# Antibody Fv design against a MarR family regulator

The target is a MarR family transcriptional regulator from Actinomycetes.

Target sequence: MNAHDDGAPRQPFDALAILRDAGHPVDMLTERQRQVFAGLTRPEVELLNSIKSRLDAAADEVEGHDLKLV

Starting Fv, with the heavy chain (HC) and light chain (LC) each numbered sequentially: VH: QVQLVQSGAEVKKPGASVKVSCKASGYSITTTPMNWMRQAPGQGLEWMGWIYLFWLLSTYADKFQGRVTFTLDTSISTAYMELSRLRSDDTAVYYCARPKGSSLPFLQYWGQGTLVTVSS VL: DVVMTQSPLSLPVTLGQPASISCRSSQSLLDSRGKNYLHWYLQKPGQSPQLLIYLASYRASGVPDRFSGSGSGTDFTLKISRVEAEDVGVYYCMQTIQAPFTFGQGTKLEIK

Structure prediction before any mutation:
Amino acid sequence: MNAHDDGAPRQPFDALAILRDAGHPVDMLTERQRQVFAGLTRPEVELLNSIKSRLDAAADEVEGHDLKLV
Amino acid sequence: QVQLVQSGAEVKKPGASVKVSCKASGYSITTTPMNWMRQAPGQGLEWMGWIYLFWLLSTYADKFQGRVTFTLDTSISTAYMELSRLRSDDTAVYYCARPKGSSLPFLQYWGQGTLVTVSS
Amino acid sequence: DVVMTQSPLSLPVTLGQPASISCRSSQSLLDSRGKNYLHWYLQKPGQSPQLLIYLASYRASGVPDRFSGSGSGTDFTLKISRVEAEDVGVYYCMQTIQAPFTFGQGTKLEIK
Repeated sequence: MNAHDDGAPRQPFDALAILRDAGHPVDMLTERQRQVFAGLTRPEVELLNSIKSRLDAAADEVEGHDLKLV
Repeated sequence: QVQLVQSGAEVKKPGASVKVSCKASGYSITTTPMNWMRQAPGQGLEWMGWIYLFWLLSTYADKFQGRVTFTLDTSISTAYMELSRLRSDDTAVYYCARPKGSSLPFLQYWGQGTLVTVSS
Repeated sequence: DVVMTQSPLSLPVTLGQPASISCRSSQSLLDSRGKNYLHWYLQKPGQSPQLLIYLASYRASGVPDRFSGSGSGTDFTLKISRVEAEDVGVYYCMQTIQAPFTFGQGTKLEIK
């Protein structure tokens, strides 16, 4: 085993926490909507986070640079 | 230096519609939900709902469902709230507001408010 | 819907004295992580609401440390240790544990 194995219990997968940490506004959802997101699998959450990251980066050109459009 | 600047006051007749704009500067309107509230004269605050482009989702409080629509125009960094079939009890100051961070549930930044008066 | 109840609704205070505002919710505002989704706003005369306290007890940026929030679950309190003239306005609590997000009725603080 590697030096990273400290014997601590693994954290349960918490889709809402991971989505929240990635900047998704999960706390503004209804309870029914949160339950849908809470039931997402790890690959689904990772895909959503990847897509959000890529879309946010595509928007940074507008936020990080004041382009004057005539 | 996040700033939300709303359109000016409006006077409408019952049965009409109103569209209030909220221009954002200092951040992208695509990265956080835009919330809408209103406040009738001398009354408290009432949440109307929010819109978030990434999820392509709007949530409306049940009271306004079917009469209110939120839209975004990202090319001019502007959010809109349109309320239809106006009645006199829709007279209020309407506010846009957003959270500080995209995941945070509290509303840090508020527009200056737009008075909509509905009278015959 | 989560009903938010503030007391008192009117709060005359002598300058320099403490003030305390109560907010009660009809349901717990505590999430599974132990965060209370309760926020306090001040609306000064003629202005938009401004955030004072978020998540029950955290002071927003630029808010003086004479403002403090406490409580958990269904009972929350905003305290001002020494009221100043610029503290005049209407104070609102707001819950964001579930939609529709709801506000208390407001507490009007004024200097007597």

All structures and binding outcomes here are predictions, with no experimental measurements behind them.

## CDR-L1, CDR-H2 and CDR-H1

The thing to know about tyrosine in place of LC Asn36 is that it leaves predicted binding about where it was. Neither version of this CDR-L1 residue yields a reliable docking pose, so there are no contacts to compare. The starting Fv remains the template, the best design so far on which each mutant is built.

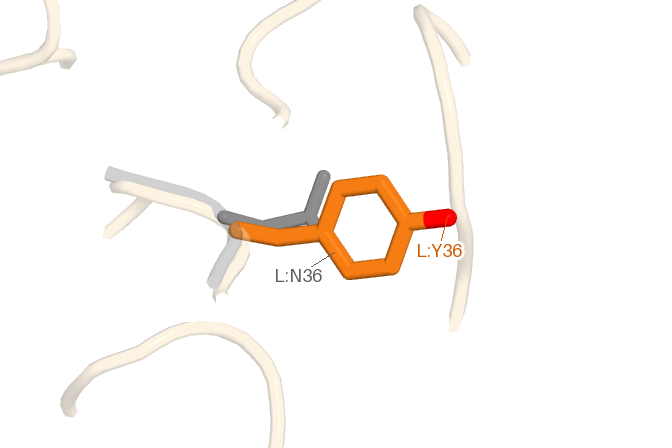
Tyrosine in place of LC Asn36, with the old side chain gray and the new one orange; target residues, otherwise blue, are too distant to appear. Each close-up shows one of several predicted models, with close polar atoms joined by dashes; the text follows the consensus of the predictions, so the two can differ.

With leucines in place of HC Phe54 and HC Trp55, predicted affinity holds steady. These CDR-H2 mutations trade aromatic rings for smaller aliphatic side chains, but the placement of the Fv stays uncertain, and the pair is dropped.

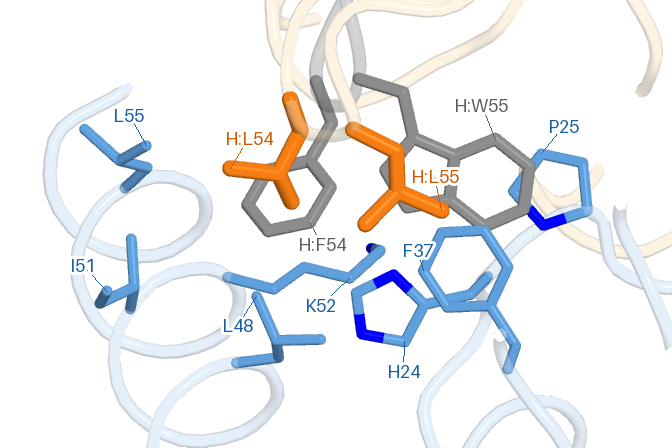
Leucines in place of HC Phe54 and HC Trp55, with target His24, Phe37, Leu48 and Lys52 among the residues drawn.

For asparagine in place of HC Ser28, the computed call on binding is neutral. A longer polar side chain in CDR-H1 still gives no dependable pose, and the template is unchanged.

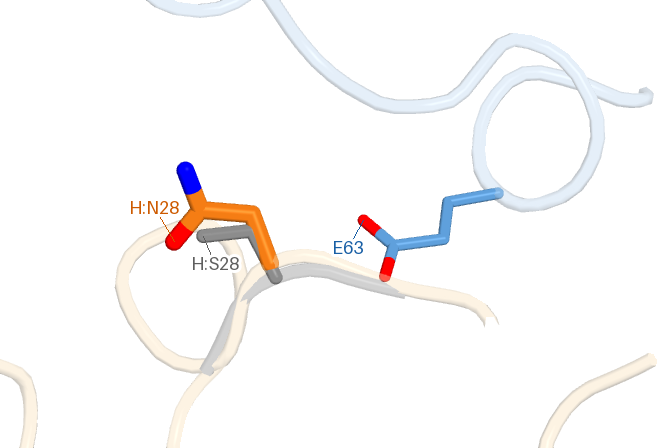
Asparagine in place of HC Ser28, with target Glu63 and the old binder laid onto the new pose.

## CDR-H2 and CDR-L3

Against the template, the mutant with phenylalanine in place of HC Trp55 and proline in place of LC Ala99 is predicted to bind better. A well-defined pose now appears. HC Phe55 rests against target His24, Leu29 and Phe37, while LC Pro99 in CDR-L3 meets target Leu29 and Thr30. The smaller, nonpolar ring may fit this largely hydrophobic patch, and proline may stiffen its loop, but neither mutation is tested alone. Both enter the template.

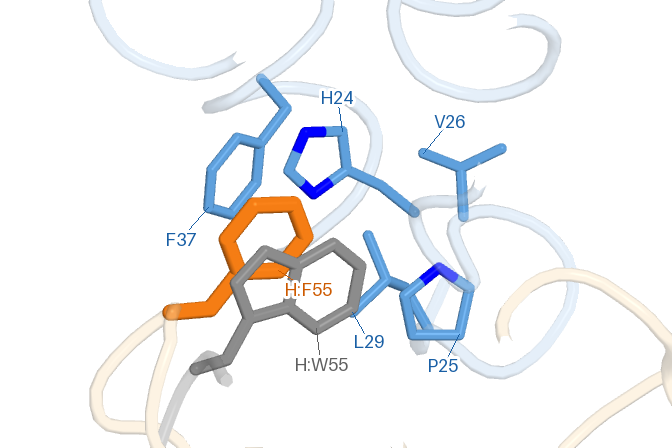
Phenylalanine in place of HC Trp55, with target His24, Pro25, Val26, Leu29 and Phe37.

## CDR-L1 and the LC framework

Tyrosine in place of LC Lys35 leaves the modelled interaction with the target much the same. The lysine has no consistent target contact, and the tyrosine only grazes target Val70, probably too lightly to matter. Lysine stays.

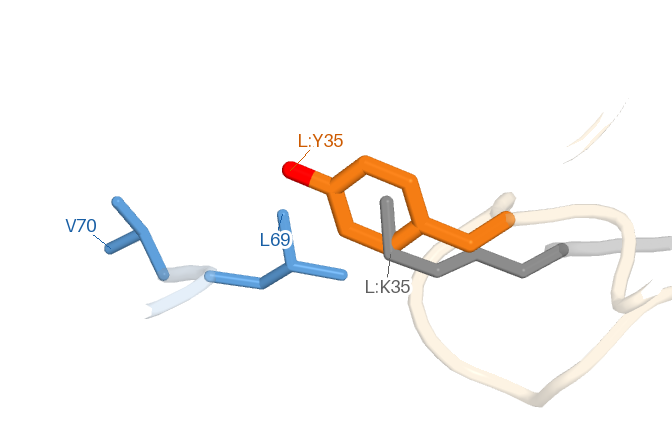
Tyrosine in place of LC Lys35, with target Leu69 and Val70.

With arginine in place of LC Tyr37, expected affinity is essentially unchanged. The tyrosine lies against target Asp27 and hydrogen-bonds to it; arginine keeps the packing and forms a salt bridge instead. The cost of stripping water from the charges may offset their attraction. The mutation is not kept.

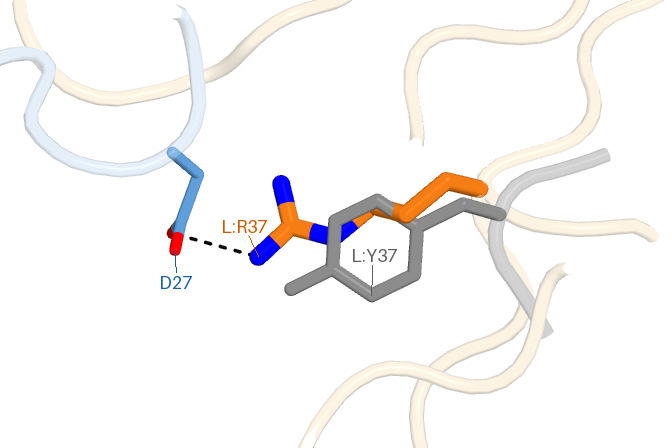
Arginine in place of LC Tyr37, with target Asp27.

Aspartate in place of LC Tyr54 draws a neutral call for predicted binding. The pose moves, but neither side chain at this framework position stays in contact with the target. The template retains tyrosine.

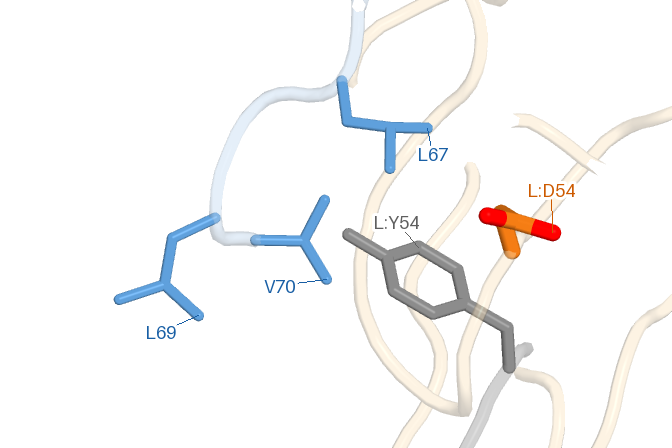
Aspartate in place of LC Tyr54, with target Leu67, Leu69 and Val70.

## The HC loops

Compared with the template, threonine in place of HC Tyr52 together with glycine in place of HC Phe54 gives worse predicted binding. In the template, HC Tyr52 hydrogen-bonds to target His24 and leans on Pro25, while HC Phe54 contacts target His24, Leu48, Ile51, Lys52 and Leu55. Without these rings, the Fv no longer docks reliably. Lost packing and a more flexible loop are plausible causes, though the two mutations cannot be separated. Both are discarded.

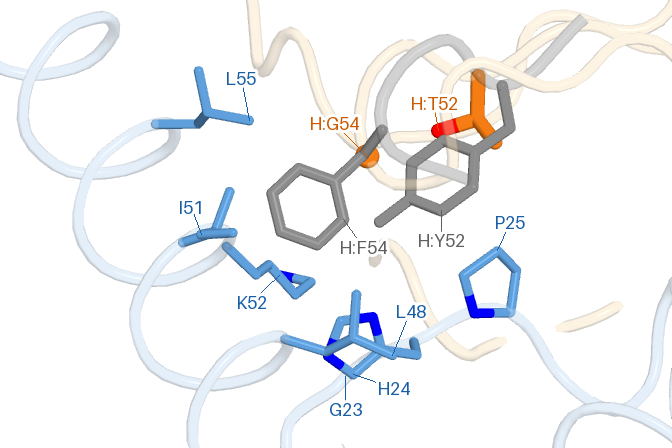
Threonine in place of HC Tyr52 and glycine in place of HC Phe54, with target residues including His24, Pro25, Lys52 and Leu55.

The thing to know about arginine in place of HC Tyr52, paired with lysine in place of HC Arg98, is that it greatly weakens the predicted interaction. The tyrosine's contacts with target His24 and Pro25 go, and the pose again becomes uncertain. Arginine may be a poor substitute for a ring that packs against proline. However, HC Arg98, which has no lasting target contact, could help shape CDR-H3, so either mutation may contribute. Neither is kept.

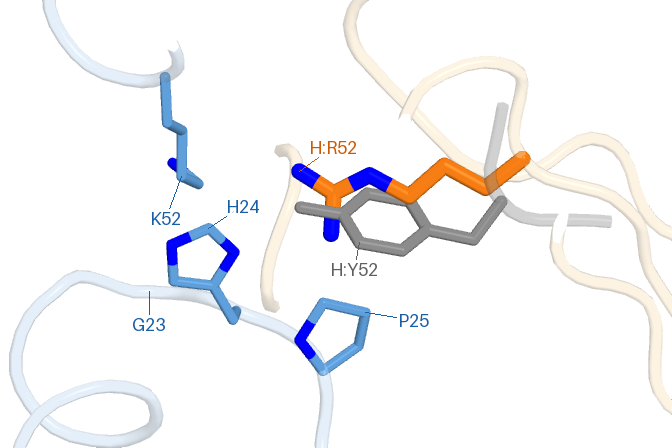
Arginine in place of HC Tyr52, with target Gly23, His24, Pro25 and Lys52.

With asparagines in place of HC Ser28 and HC Ser103, predicted affinity rises. HC Ser28 only brushes target Ala59 and Glu63, whereas asparagine sits against Ala59 and hydrogen-bonds to the backbone of target Leu55. In CDR-H3, HC Asn103 preserves the serine's packing and backbone hydrogen bond with target Gly23. It adds contact with target His24 and a hydrogen bond to the backbone of target Arg20. Elsewhere, HC Pro33 loses contact with target Met28.

The longer amides seem to reach backbone groups that serine cannot. HC Asn28 was neutral alone, but in an Fv without a settled pose, so its share here is unknown. Both mutations join the template.

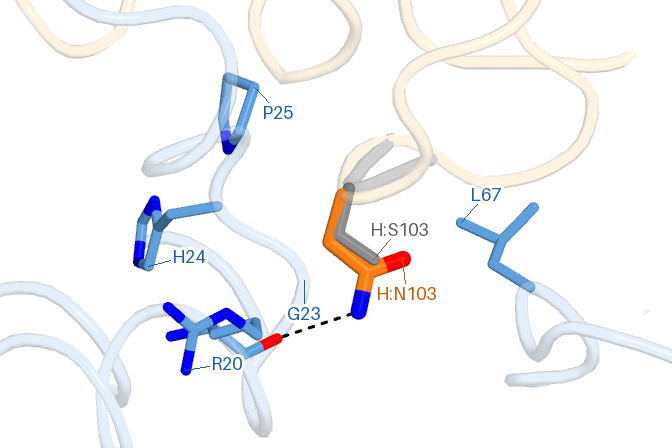
Asparagine in place of HC Ser103, with target Arg20, Gly23, His24, Pro25 and Leu67.

For isoleucine in place of HC Thr30, the computed call on binding is favorable. Both side chains merely skim target Leu55, so the local contacts do not explain the gain. HC Leu57 picks up contact with target Gln33, which may point to an indirect effect. The isoleucine is carried forward.

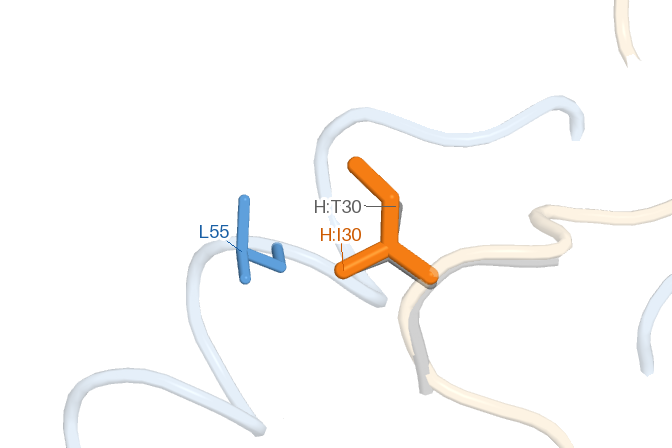
Isoleucine in place of HC Thr30, with target Leu55.

Relative to the template, tyrosine in place of HC Phe55 is predicted to bind worse. The ring still meets target His24 and Phe37, but exchanges Leu29 for Pro25 as the Fv repositions. It forms a hydrogen bond to target His24 while HC Tyr52 loses its own, and HC Pro33 regains target Met28. The added hydroxyl may therefore compete for an existing partner and draw the ring away from its hydrophobic seat. Phenylalanine stays.

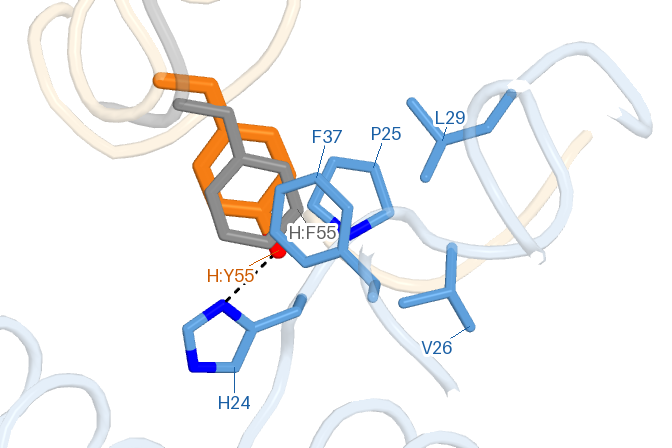
Tyrosine in place of HC Phe55, with target His24, Pro25, Val26, Leu29 and Phe37.

## CDR-L2 and CDR-L1

Phenylalanine in place of LC Tyr58 leaves predicted binding strength about the same. Although the pose changes, neither ring engages the target consistently from this CDR-L2 position. The mutation is set aside.

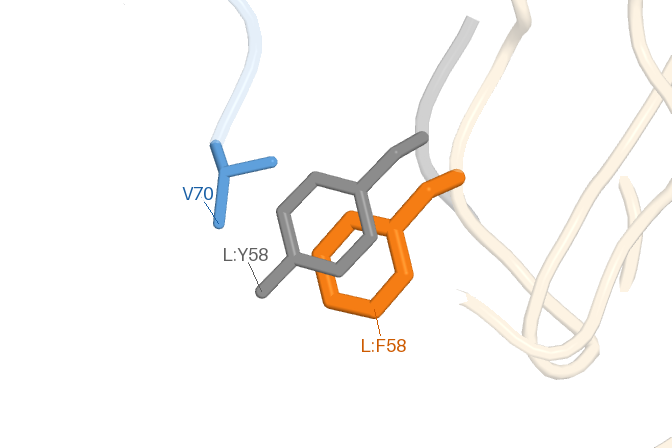
Phenylalanine in place of LC Tyr58, with target Val70.

With phenylalanine in place of LC Tyr37, modelled affinity goes up. The ring remains against target Asp27 but gives up the hydrogen bond. Meanwhile, LC Asp31 comes close to the like charge of target Asp27, and HC Leu57 loses contact with target Gln33. These changes do not account for the gain. Together with the neutral arginine mutant, however, they suggest that a polar bond from this position adds little. Phenylalanine enters the template.

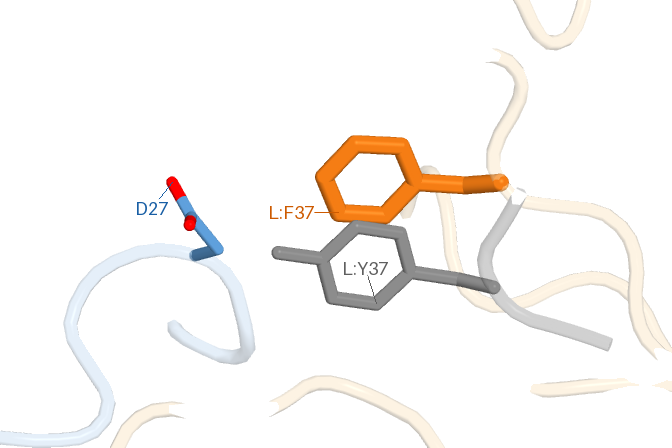
Phenylalanine in place of LC Tyr37, with target Asp27.

## CDR-H2

Leucine in place of HC Phe54 receives a favorable call for predicted binding. Where phenylalanine spans target His24, Leu48, Ile51, Lys52 and Leu55, leucine contacts only Lys52. Its neighbors gain packing, however: HC Thr31 with target Asp56, HC Tyr52 with target His24, and HC Phe55 with target Val26. The smaller side chain may let them settle closer.

That benefit appears to depend on context. The same leucine brought no predicted gain alongside HC Leu55 in the starting Fv, and the mutant pairing glycine here with HC Thr52 lost its pose. This time leucine is kept.

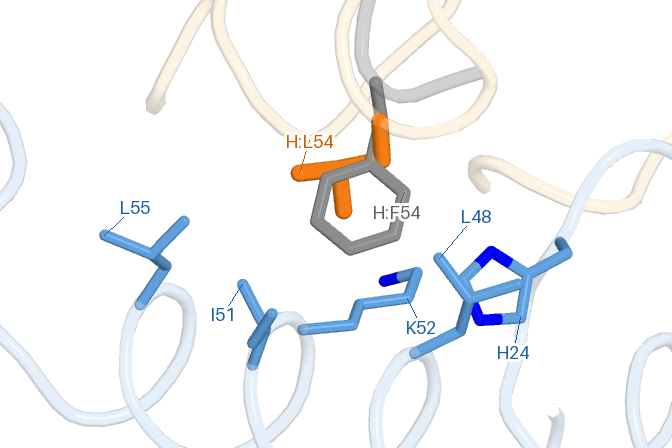
Leucine in place of HC Phe54, with target His24, Leu48, Ile51, Lys52 and Leu55.

## The whole interface

The best design overall carries HC Asn28, Ile30, Leu54, Phe55 and Asn103, with LC Phe37 and Pro99. It has a confidently modelled interface and is predicted to bind far better than the starting Fv.

Final sequence: VH: QVQLVQSGAEVKKPGASVKVSCKASGYNIITTPMNWMRQAPGQGLEWMGWIYLLFLLSTYADKFQGRVTFTLDTSISTAYMELSRLRSDDTAVYYCARPKGSNLPFLQYWGQGTLVTVSS VL: DVVMTQSPLSLPVTLGQPASISCRSSQSLLDSRGKNFLHWYLQKPGQSPQLLIYLASYRASGVPDRFSGSGSGTDFTLKISRVEAEDVGVYYCMQTIQPPFTFGQGTKLEIK

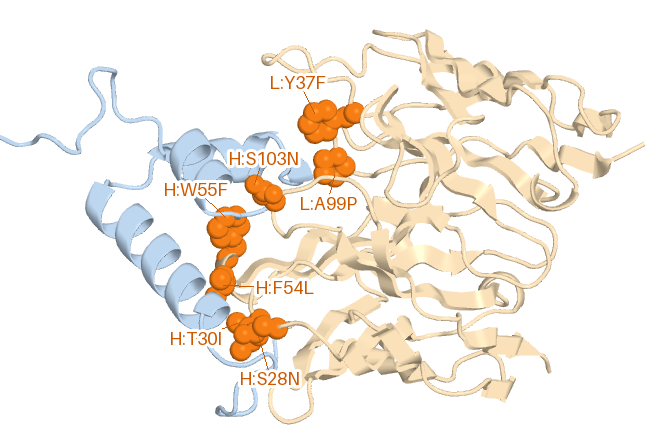
The final complex, with the target pale blue, the binder pale orange and side chains that differ from the start as orange spheres.

The predictions favor a largely hydrophobic center over the target stretch from His24 to Thr30 and over Phe37. It is built from phenylalanine at HC 55, a hydrogen-bonding tyrosine at HC 52 and proline at LC 99, with further packing from the unmutated HC Trp50 and LC Phe101. Around it, they favor aliphatic side chains at HC 30 and HC 54, and asparagines at HC 28 and HC 103 that reach the target backbone. Beside target Asp27, a plain phenyl ring is preferred at LC 37, while LC Arg33 supplies a salt bridge.

The predictions argue against adding a hydroxyl to HC Phe55 or returning to the bulkier ring at HC 54. Replacing HC Tyr52 also looks risky, although that evidence comes only from double mutants. The mutations tried at LC 35, 54 and 58, which have little or no target contact, bring no expected gain.